Scientist: The target is a DUF6908 domain-containing protein from Sphingobacteriaceae, possibly just one domain of it.

Its sequence is: MKSLNENSTAIFCCLIKMMAGSEHLEIANEPFPPLTIEKVGEGVKTPMGAACVYSLGHYNRQLGELMLEKEMWFLILDNRSGSPIDFEKADVFPCMFQQTNFDIIQESIEFKNGIMGNVDTELQEEHVYLATLWLCDIEQQSFLRW

The starting minibinder is: MDAFELEVMAYAQAIINDIGRVLDVDDASDKVQITIEPDDDGLTLTLIPPALDGDPDERVRLRFNVRRRQ

Folding the sequences together gives this model.
Amino acid sequence: MKSLNENSTAIFCCLIKMMAGSEHLEIANEPFPPLTIEKVGEGVKTPMGAACVYSLGHYNRQLGELMLEKEMWFLILDNRSGSPIDFEKADVFPCMFQQTNFDIIQESIEFKNGIMGNVDTELQEEHVYLATLWLCDIEQQSFLRW
Amino acid sequence: MDAFELEVMAYAQAIINDIGRVLDVDDASDKVQITIEPDDDGLTLTLIPPALDGDPDERVRLRFNVRRRQ
Repeated sequence: MKSLNENSTAIFCCLIKMMAGSEHLEIANEPFPPLTIEKVGEGVKTPMGAACVYSLGHYNRQLGELMLEKEMWFLILDNRSGSPIDFEKADVFPCMFQQTNFDIIQESIEFKNGIMGNVDTELQEEHVYLATLWLCDIEQQSFLRW
Repeated sequence: MDAFELEVMAYAQAIINDIGRVLDVDDASDKVQITIEPDDDGLTLTLIPPALDGDPDERVRLRFNVRRRQ
């Protein structure tokens, strides 16, 4: 499976840092729809070690009502041995993509009972491509607080 | 073409626009191959975009099985 590139990893880890230990953060940035980051799993067993799972969600505004439009899950290997998070050393892997208005649900990495299962290698690389586009937009739209 | 097909084309165009911004080019539509084919309960949208960084690699094929939803 393919990890995010260095720039995308830095952007994603910045979002985690903005959570400041919370398991959920909604980032409002008018005129753009709000962005949500959430810790949705921890202690996931992988061949490469223990990992956490985070969700990145983007809402769409329709007549004053917020509805989840797209979501991606990211598997993050904890490479710290009691050290602070090093953004350049984090291994971040997209593992699920959902586009709600088209009923698209794509699982590139399977999880069962907190254990990483099969990887659809081609789909997972597609998710890395999509994540790069999305994280670049997030940075350009000034969602980040470095 | 119907409203659903127009929505799928708009989605593809949004992805192409994103690619143009990441690559800092204004001709992204010339660099992305698009196919839209009917399937059992919707459309299959496939995009073959350029590589986003570094060395040119094998093409990445972005494939979406787009289904109608209420």

Where is the site?

Colleague: It spans the target's helix from Glu125 to Gln140 and the strands and loop from Phe97 to Gln106. All structures and outcomes here are computed, not measured.

Scientist: The first trial changes the binder's arginine 63 to tryptophan and phenylalanine 64 to alanine. Is predicted binding diminished?

Colleague: Yes, greatly. Both sit in strand 3. Alanine gives up Phe64's packing on target Leu130 and only grazes Ile104, while position 63 loses its backbone hydrogen bond to target Gln106. Either could matter.

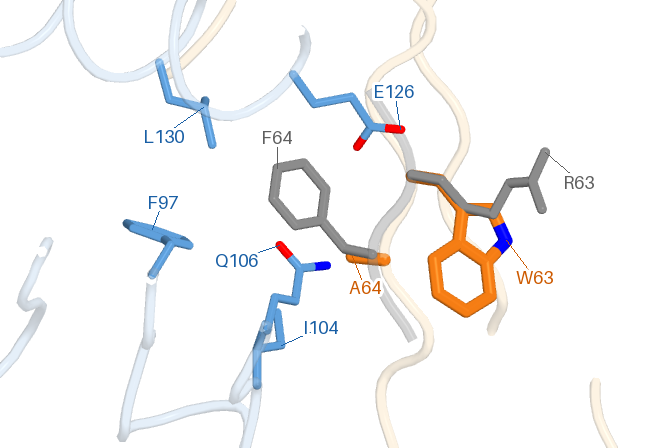
Arginine 63 to tryptophan and phenylalanine 64 to alanine near target Ile104, Gln106 and Leu130, with old side chains gray, new ones orange and target residues blue. Each close-up shows one of several predicted models, with close polar atoms joined by dashes; only those that persist from model to model count as bonds in the text.

Scientist: Does predicted binding rise with tyrosine 11 to phenylalanine?

Colleague: No, it stays flat. This helix 1 ring loses its hydrogen bond to target Gln99 but still packs against Gln99 and Phe102, adding Ile104. The hydroxyl seems dispensable.

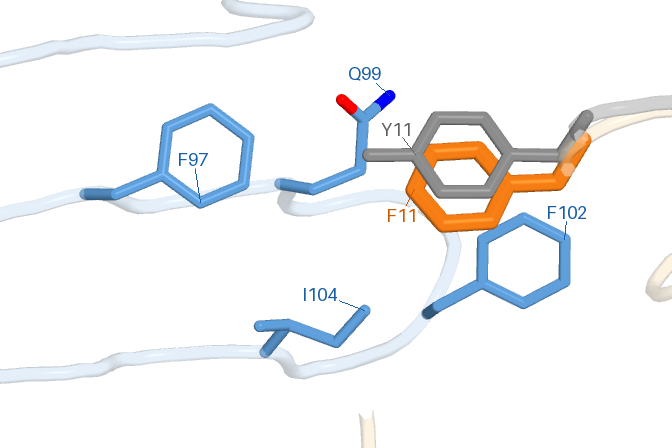
Tyrosine 11 to phenylalanine, with target Gln99, Phe102 and Ile104.

Scientist: Can arginine 21 to threonine out-bind the best design so far?

Colleague: No, the prediction is a tie. Helix 1 loses a salt bridge to target Asp137, and threonine merely brushes Gln140, so that bridge apparently contributes little.

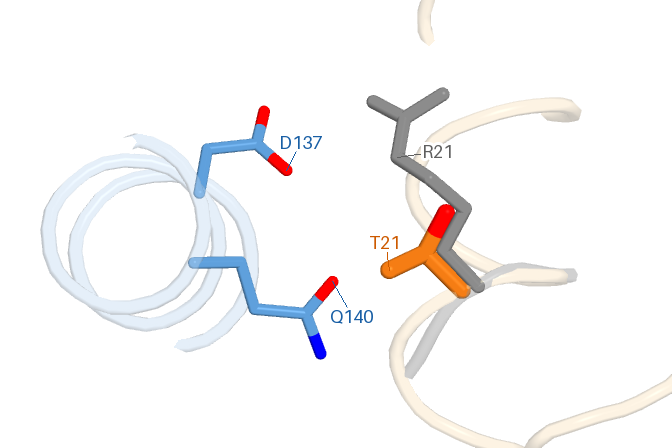
Arginine 21 to threonine, with target Asp137 and Gln140.

Scientist: Does tyrosine 11 to phenylalanine with proline 50 to glutamate weaken or strengthen the association?

Colleague: It weakens it in the model. Phenylalanine alone is neutral, which points to the loop glutamate. Its backbone still bonds to target Tyr129, so the contacts offer no explanation, though extra negative charge may suit this acidic helix poorly.

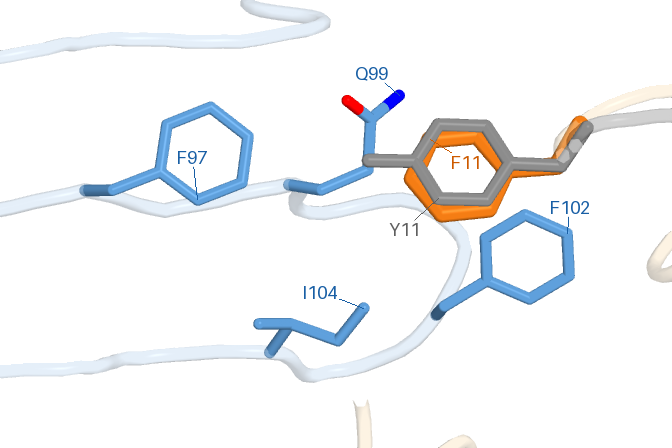
Tyrosine 11 to phenylalanine, with target Gln99 and Phe102.

Scientist: Is predicted binding diminished by phenylalanine 64 to tyrosine with arginine 69 to leucine?

Colleague: Yes, sharply. Tyrosine keeps target Ile104 but loses Leu130, perhaps because its hydroxyl fits badly among nonpolar groups. Leucine, in the binder's tail, cannot keep the salt bridge to target Asp103. The effects aren't separable.

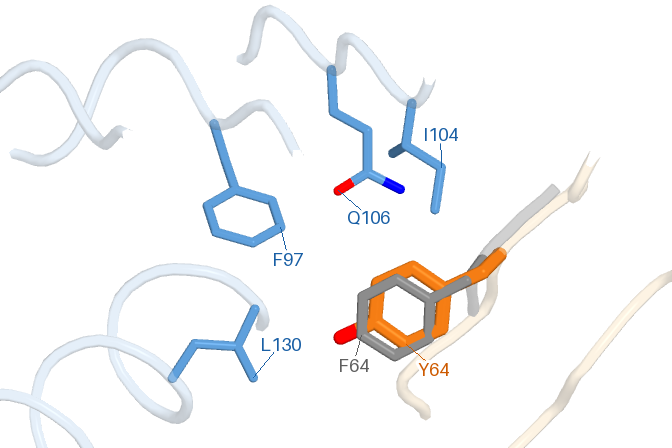
Phenylalanine 64 to tyrosine, with target Ile104 and Leu130.

Scientist: Does predicted binding rise after isoleucine 15 to phenylalanine and arginine 21 to lysine?

Colleague: No, it falls. In helix 1, lysine preserves the bridge to target Asp137. Ile15 hardly reaches target Leu133, whereas phenylalanine packs against it and Leu130. Binder Val60 loses contact with target Glu126, so crowding is possible, but neither mutation is isolated.

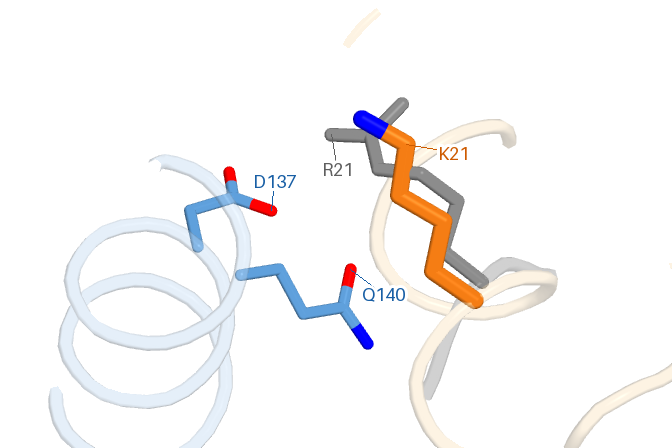
Arginine 21 to lysine, with target Asp137 and Gln140.

Scientist: Can phenylalanine 4 to arginine with arginine 63 to glycine out-bind the best design so far?

Colleague: No, they tie in the prediction. Arg4, in helix 1, still lies against target Phe102. Glycine keeps the bonds to target Gln106 and Glu126, which use the binder's backbone and need no side chain.

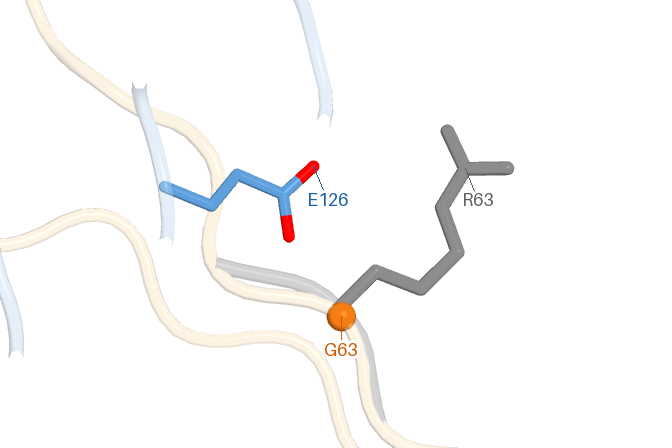
Arginine 63 to glycine, with target Glu126.

Scientist: Does proline 50 to tyrosine weaken or strengthen the modelled association?

Colleague: Neither. The loop's backbone bond to target Tyr129 persists, so proline itself appears unnecessary.

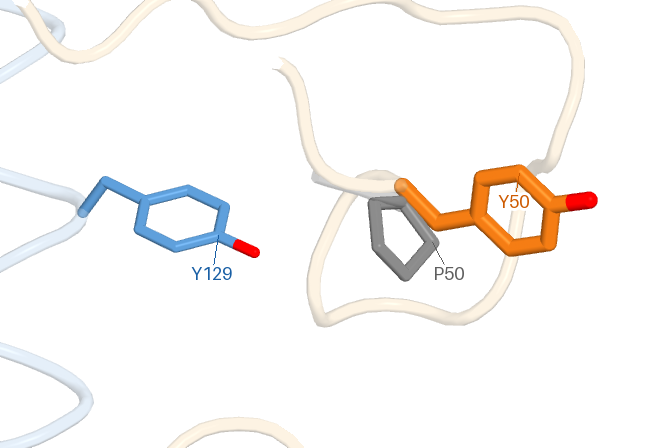
Proline 50 to tyrosine, with target Tyr129.

Scientist: Is predicted binding diminished by aspartate 18 to glutamate with phenylalanine 64 to tyrosine?

Colleague: Yes. Glutamate, in helix 1, gains a salt bridge to target Lys70 but, like aspartate, sits near the negatively charged target Asp137. Tyr64 again loses target Leu130, a suspect without proof.

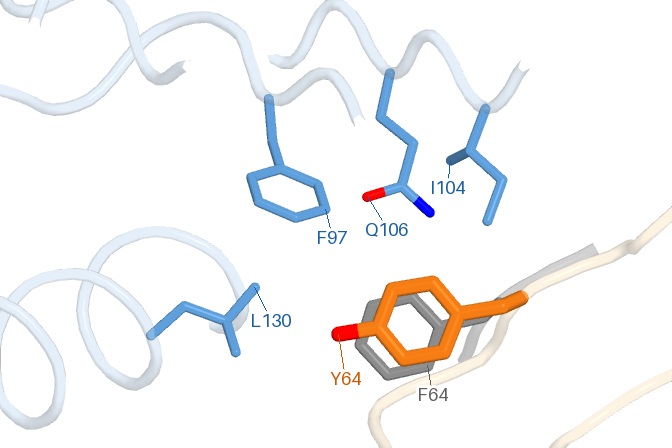
Phenylalanine 64 to tyrosine, with target Phe97, Ile104 and Leu130.

Scientist: Does predicted binding rise with glutamate 7 to aspartate?

Colleague: No, it holds level. The shorter helix 1 side chain still rests on target Phe102, so length seems uncritical.

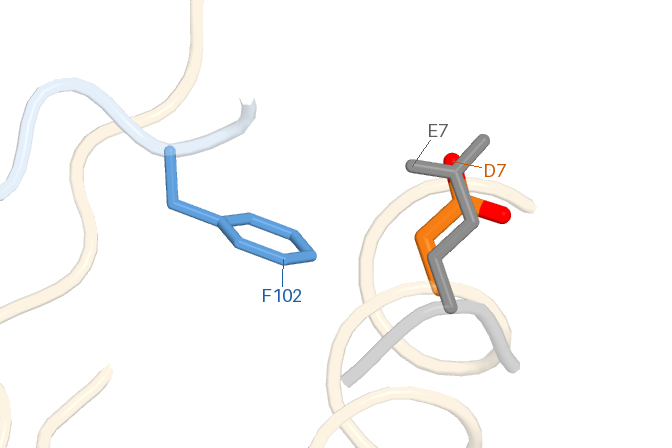
Glutamate 7 to aspartate, with target Phe102.

Scientist: Can aspartate 53 to glutamate out-bind the best design so far?

Colleague: Yes, it is predicted to. The loop aspartate scarcely reaches target Asn5, while glutamate packs against it and forms a hydrogen bond, probably thanks to its extra carbon. This replaces the starting design as the best design so far.

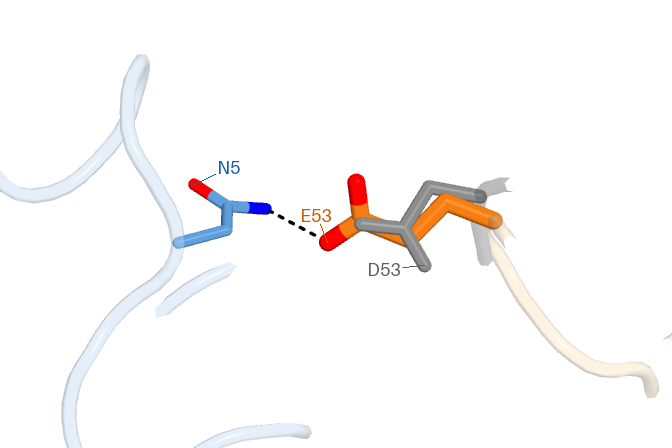
Aspartate 53 to glutamate, with target Asn5.

Scientist: Does valine 22 to isoleucine weaken or strengthen that design's association?

Colleague: It is predicted to weaken it. Both residues pack from helix 1 against target Leu133 and Cys136, but binder Asp18 now loses Leu133. The space may be too snug for another carbon.

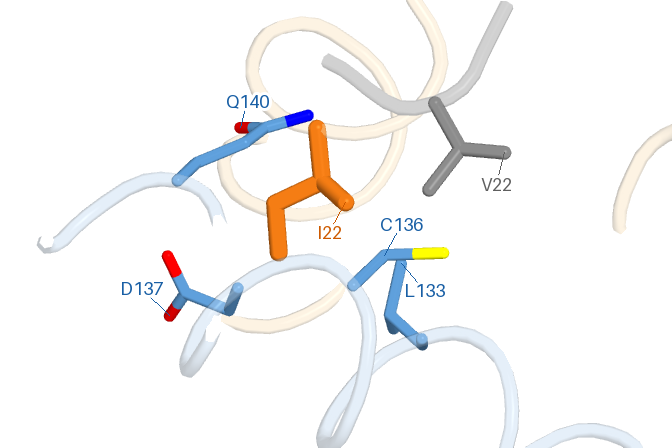
Valine 22 to isoleucine, with target Leu133 and Cys136.

Scientist: Is predicted binding diminished by glutamate 7 to arginine with glutamate 53 to aspartate?

Colleague: Yes. Arginine stays on target Phe102 and adds a hydrogen bond to the backbone of Asn101, but Asp53 loses target Asn5. That fits the earlier benefit of Glu53, although arginine may contribute.

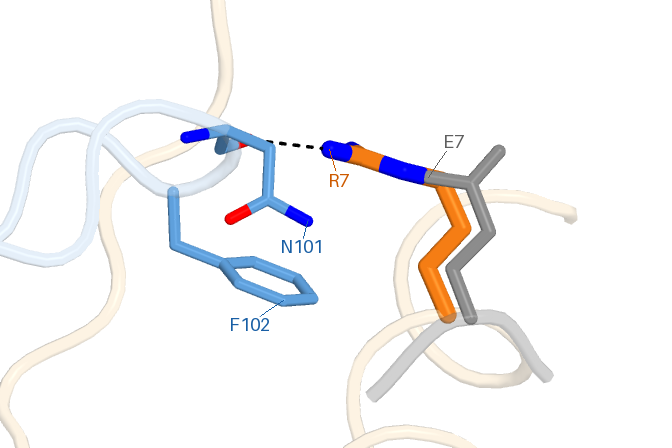
Glutamate 7 to arginine, with target Asn101 and Phe102.

Scientist: Does predicted binding rise after glutamate 7 to arginine and phenylalanine 64 to tyrosine?

Colleague: No, it falls steeply. Arg7 keeps target Phe102, while Tyr64 once more loses target Leu130. Every variant replacing Phe64 loses that contact and fares worse, which is suggestive, though each carries another mutation.

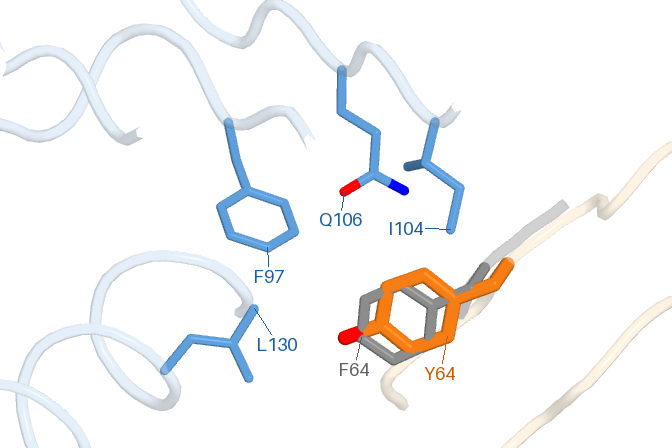
Phenylalanine 64 to tyrosine, with target Ile104, Gln106 and Leu130.

Scientist: With Glu53 present, can tyrosine 11 to phenylalanine out-bind the best design so far?

Colleague: No, it is another predicted tie. The ring keeps target Gln99 and Phe102 and adds Ile104. Either aromatic seems adequate, and tyrosine stays.

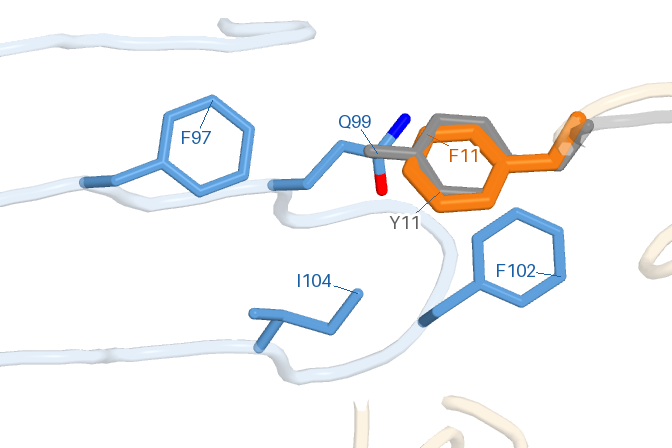
Tyrosine 11 to phenylalanine, with target Gln99, Phe102 and Ile104.

Scientist: Does aspartate 18 to serine with valine 66 to methionine weaken or strengthen the association?

Colleague: It strengthens it in the model. Serine keeps target Leu133 and trades a like-charge encounter with Asp137 for a hydrogen bond. In strand 3, the longer methionine reaches target Ile104 as well as Phe102. Either or both could help, and both are carried forward.

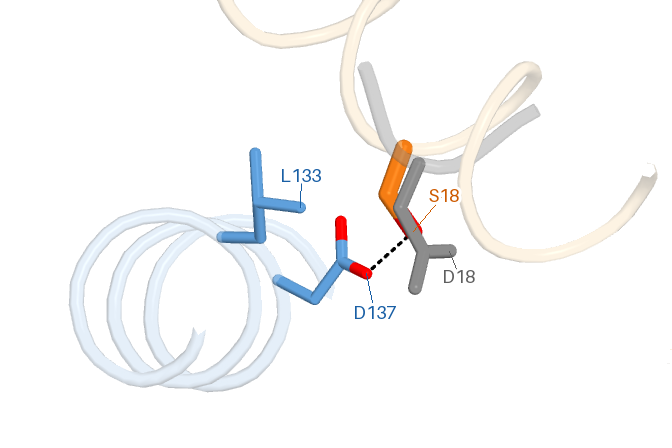
Aspartate 18 to serine, with target Leu133 and Asp137.

Scientist: Is predicted binding diminished by serine 18 to leucine with methionine 66 to glutamine?

Colleague: Yes, severely. The model cannot place the binder reliably, so the new contacts are unknown. Leucine's side chain cannot hydrogen-bond to target Asp137, and glutamine may be too polar for Phe102 and Ile104, but these are inferences.

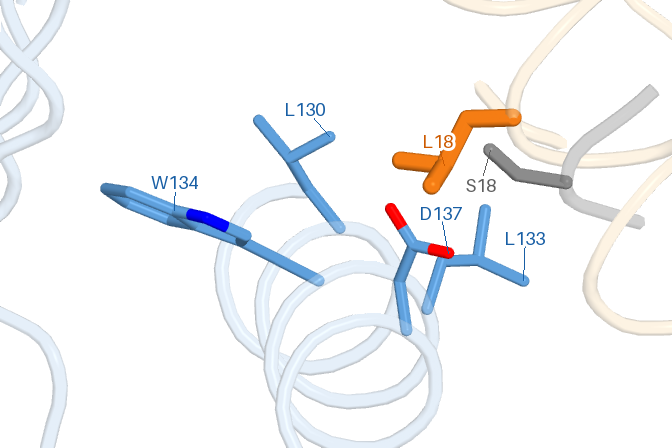
Serine 18 to leucine, with target Leu130, Leu133 and Asp137.

Scientist: Which design is best overall?

Colleague: The one carrying Ser18, Glu53 and Met66. It is predicted to bind far better than the start, with a confidently modelled interface.

Its sequence is: MDAFELEVMAYAQAIINSIGRVLDVDDASDKVQITIEPDDDGLTLTLIPPALEGDPDERVRLRFNMRRRQ

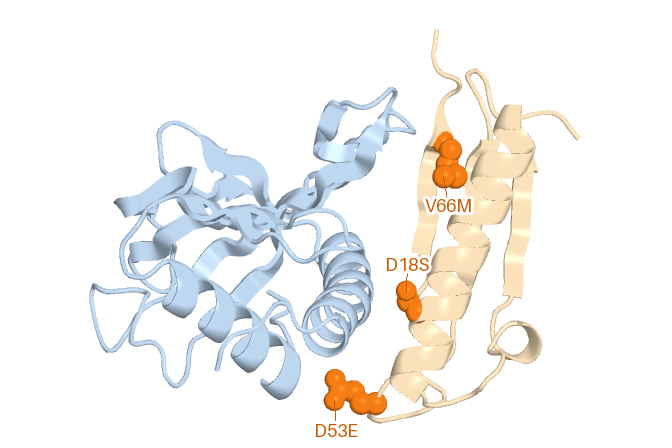
The final complex, with the target pale blue, the binder pale orange and side chains differing from the start as orange spheres.

Scientist: What does this target want from a binder?

Colleague: The predictions favor nonpolar packing along its helix. Binder Ile19, Val22, Pro49, Leu52, Val60 and Leu62 cover target Tyr129, Leu130, Leu133 and Cys136. Phe64 spans target Ile104 and Leu130, while Met66 and an aromatic at 11 meet target Phe102. Backbone bonds from binder positions 50, 63 and 67 complete the fit.

For polar contacts, they favor glutamate at 53 to reach target Asn5, and serine at 18 beside target Asp137, though Ser18 and Met66 share their credit. Binder positions 4, 7, 21 and 63 tolerate some substitution.

They argue against isoleucine at 22 and probably glutamate at 50. On the evidence of paired mutations only, they also disfavor replacing Phe64, phenylalanine at 15, and leucine at 18 with glutamine at 66.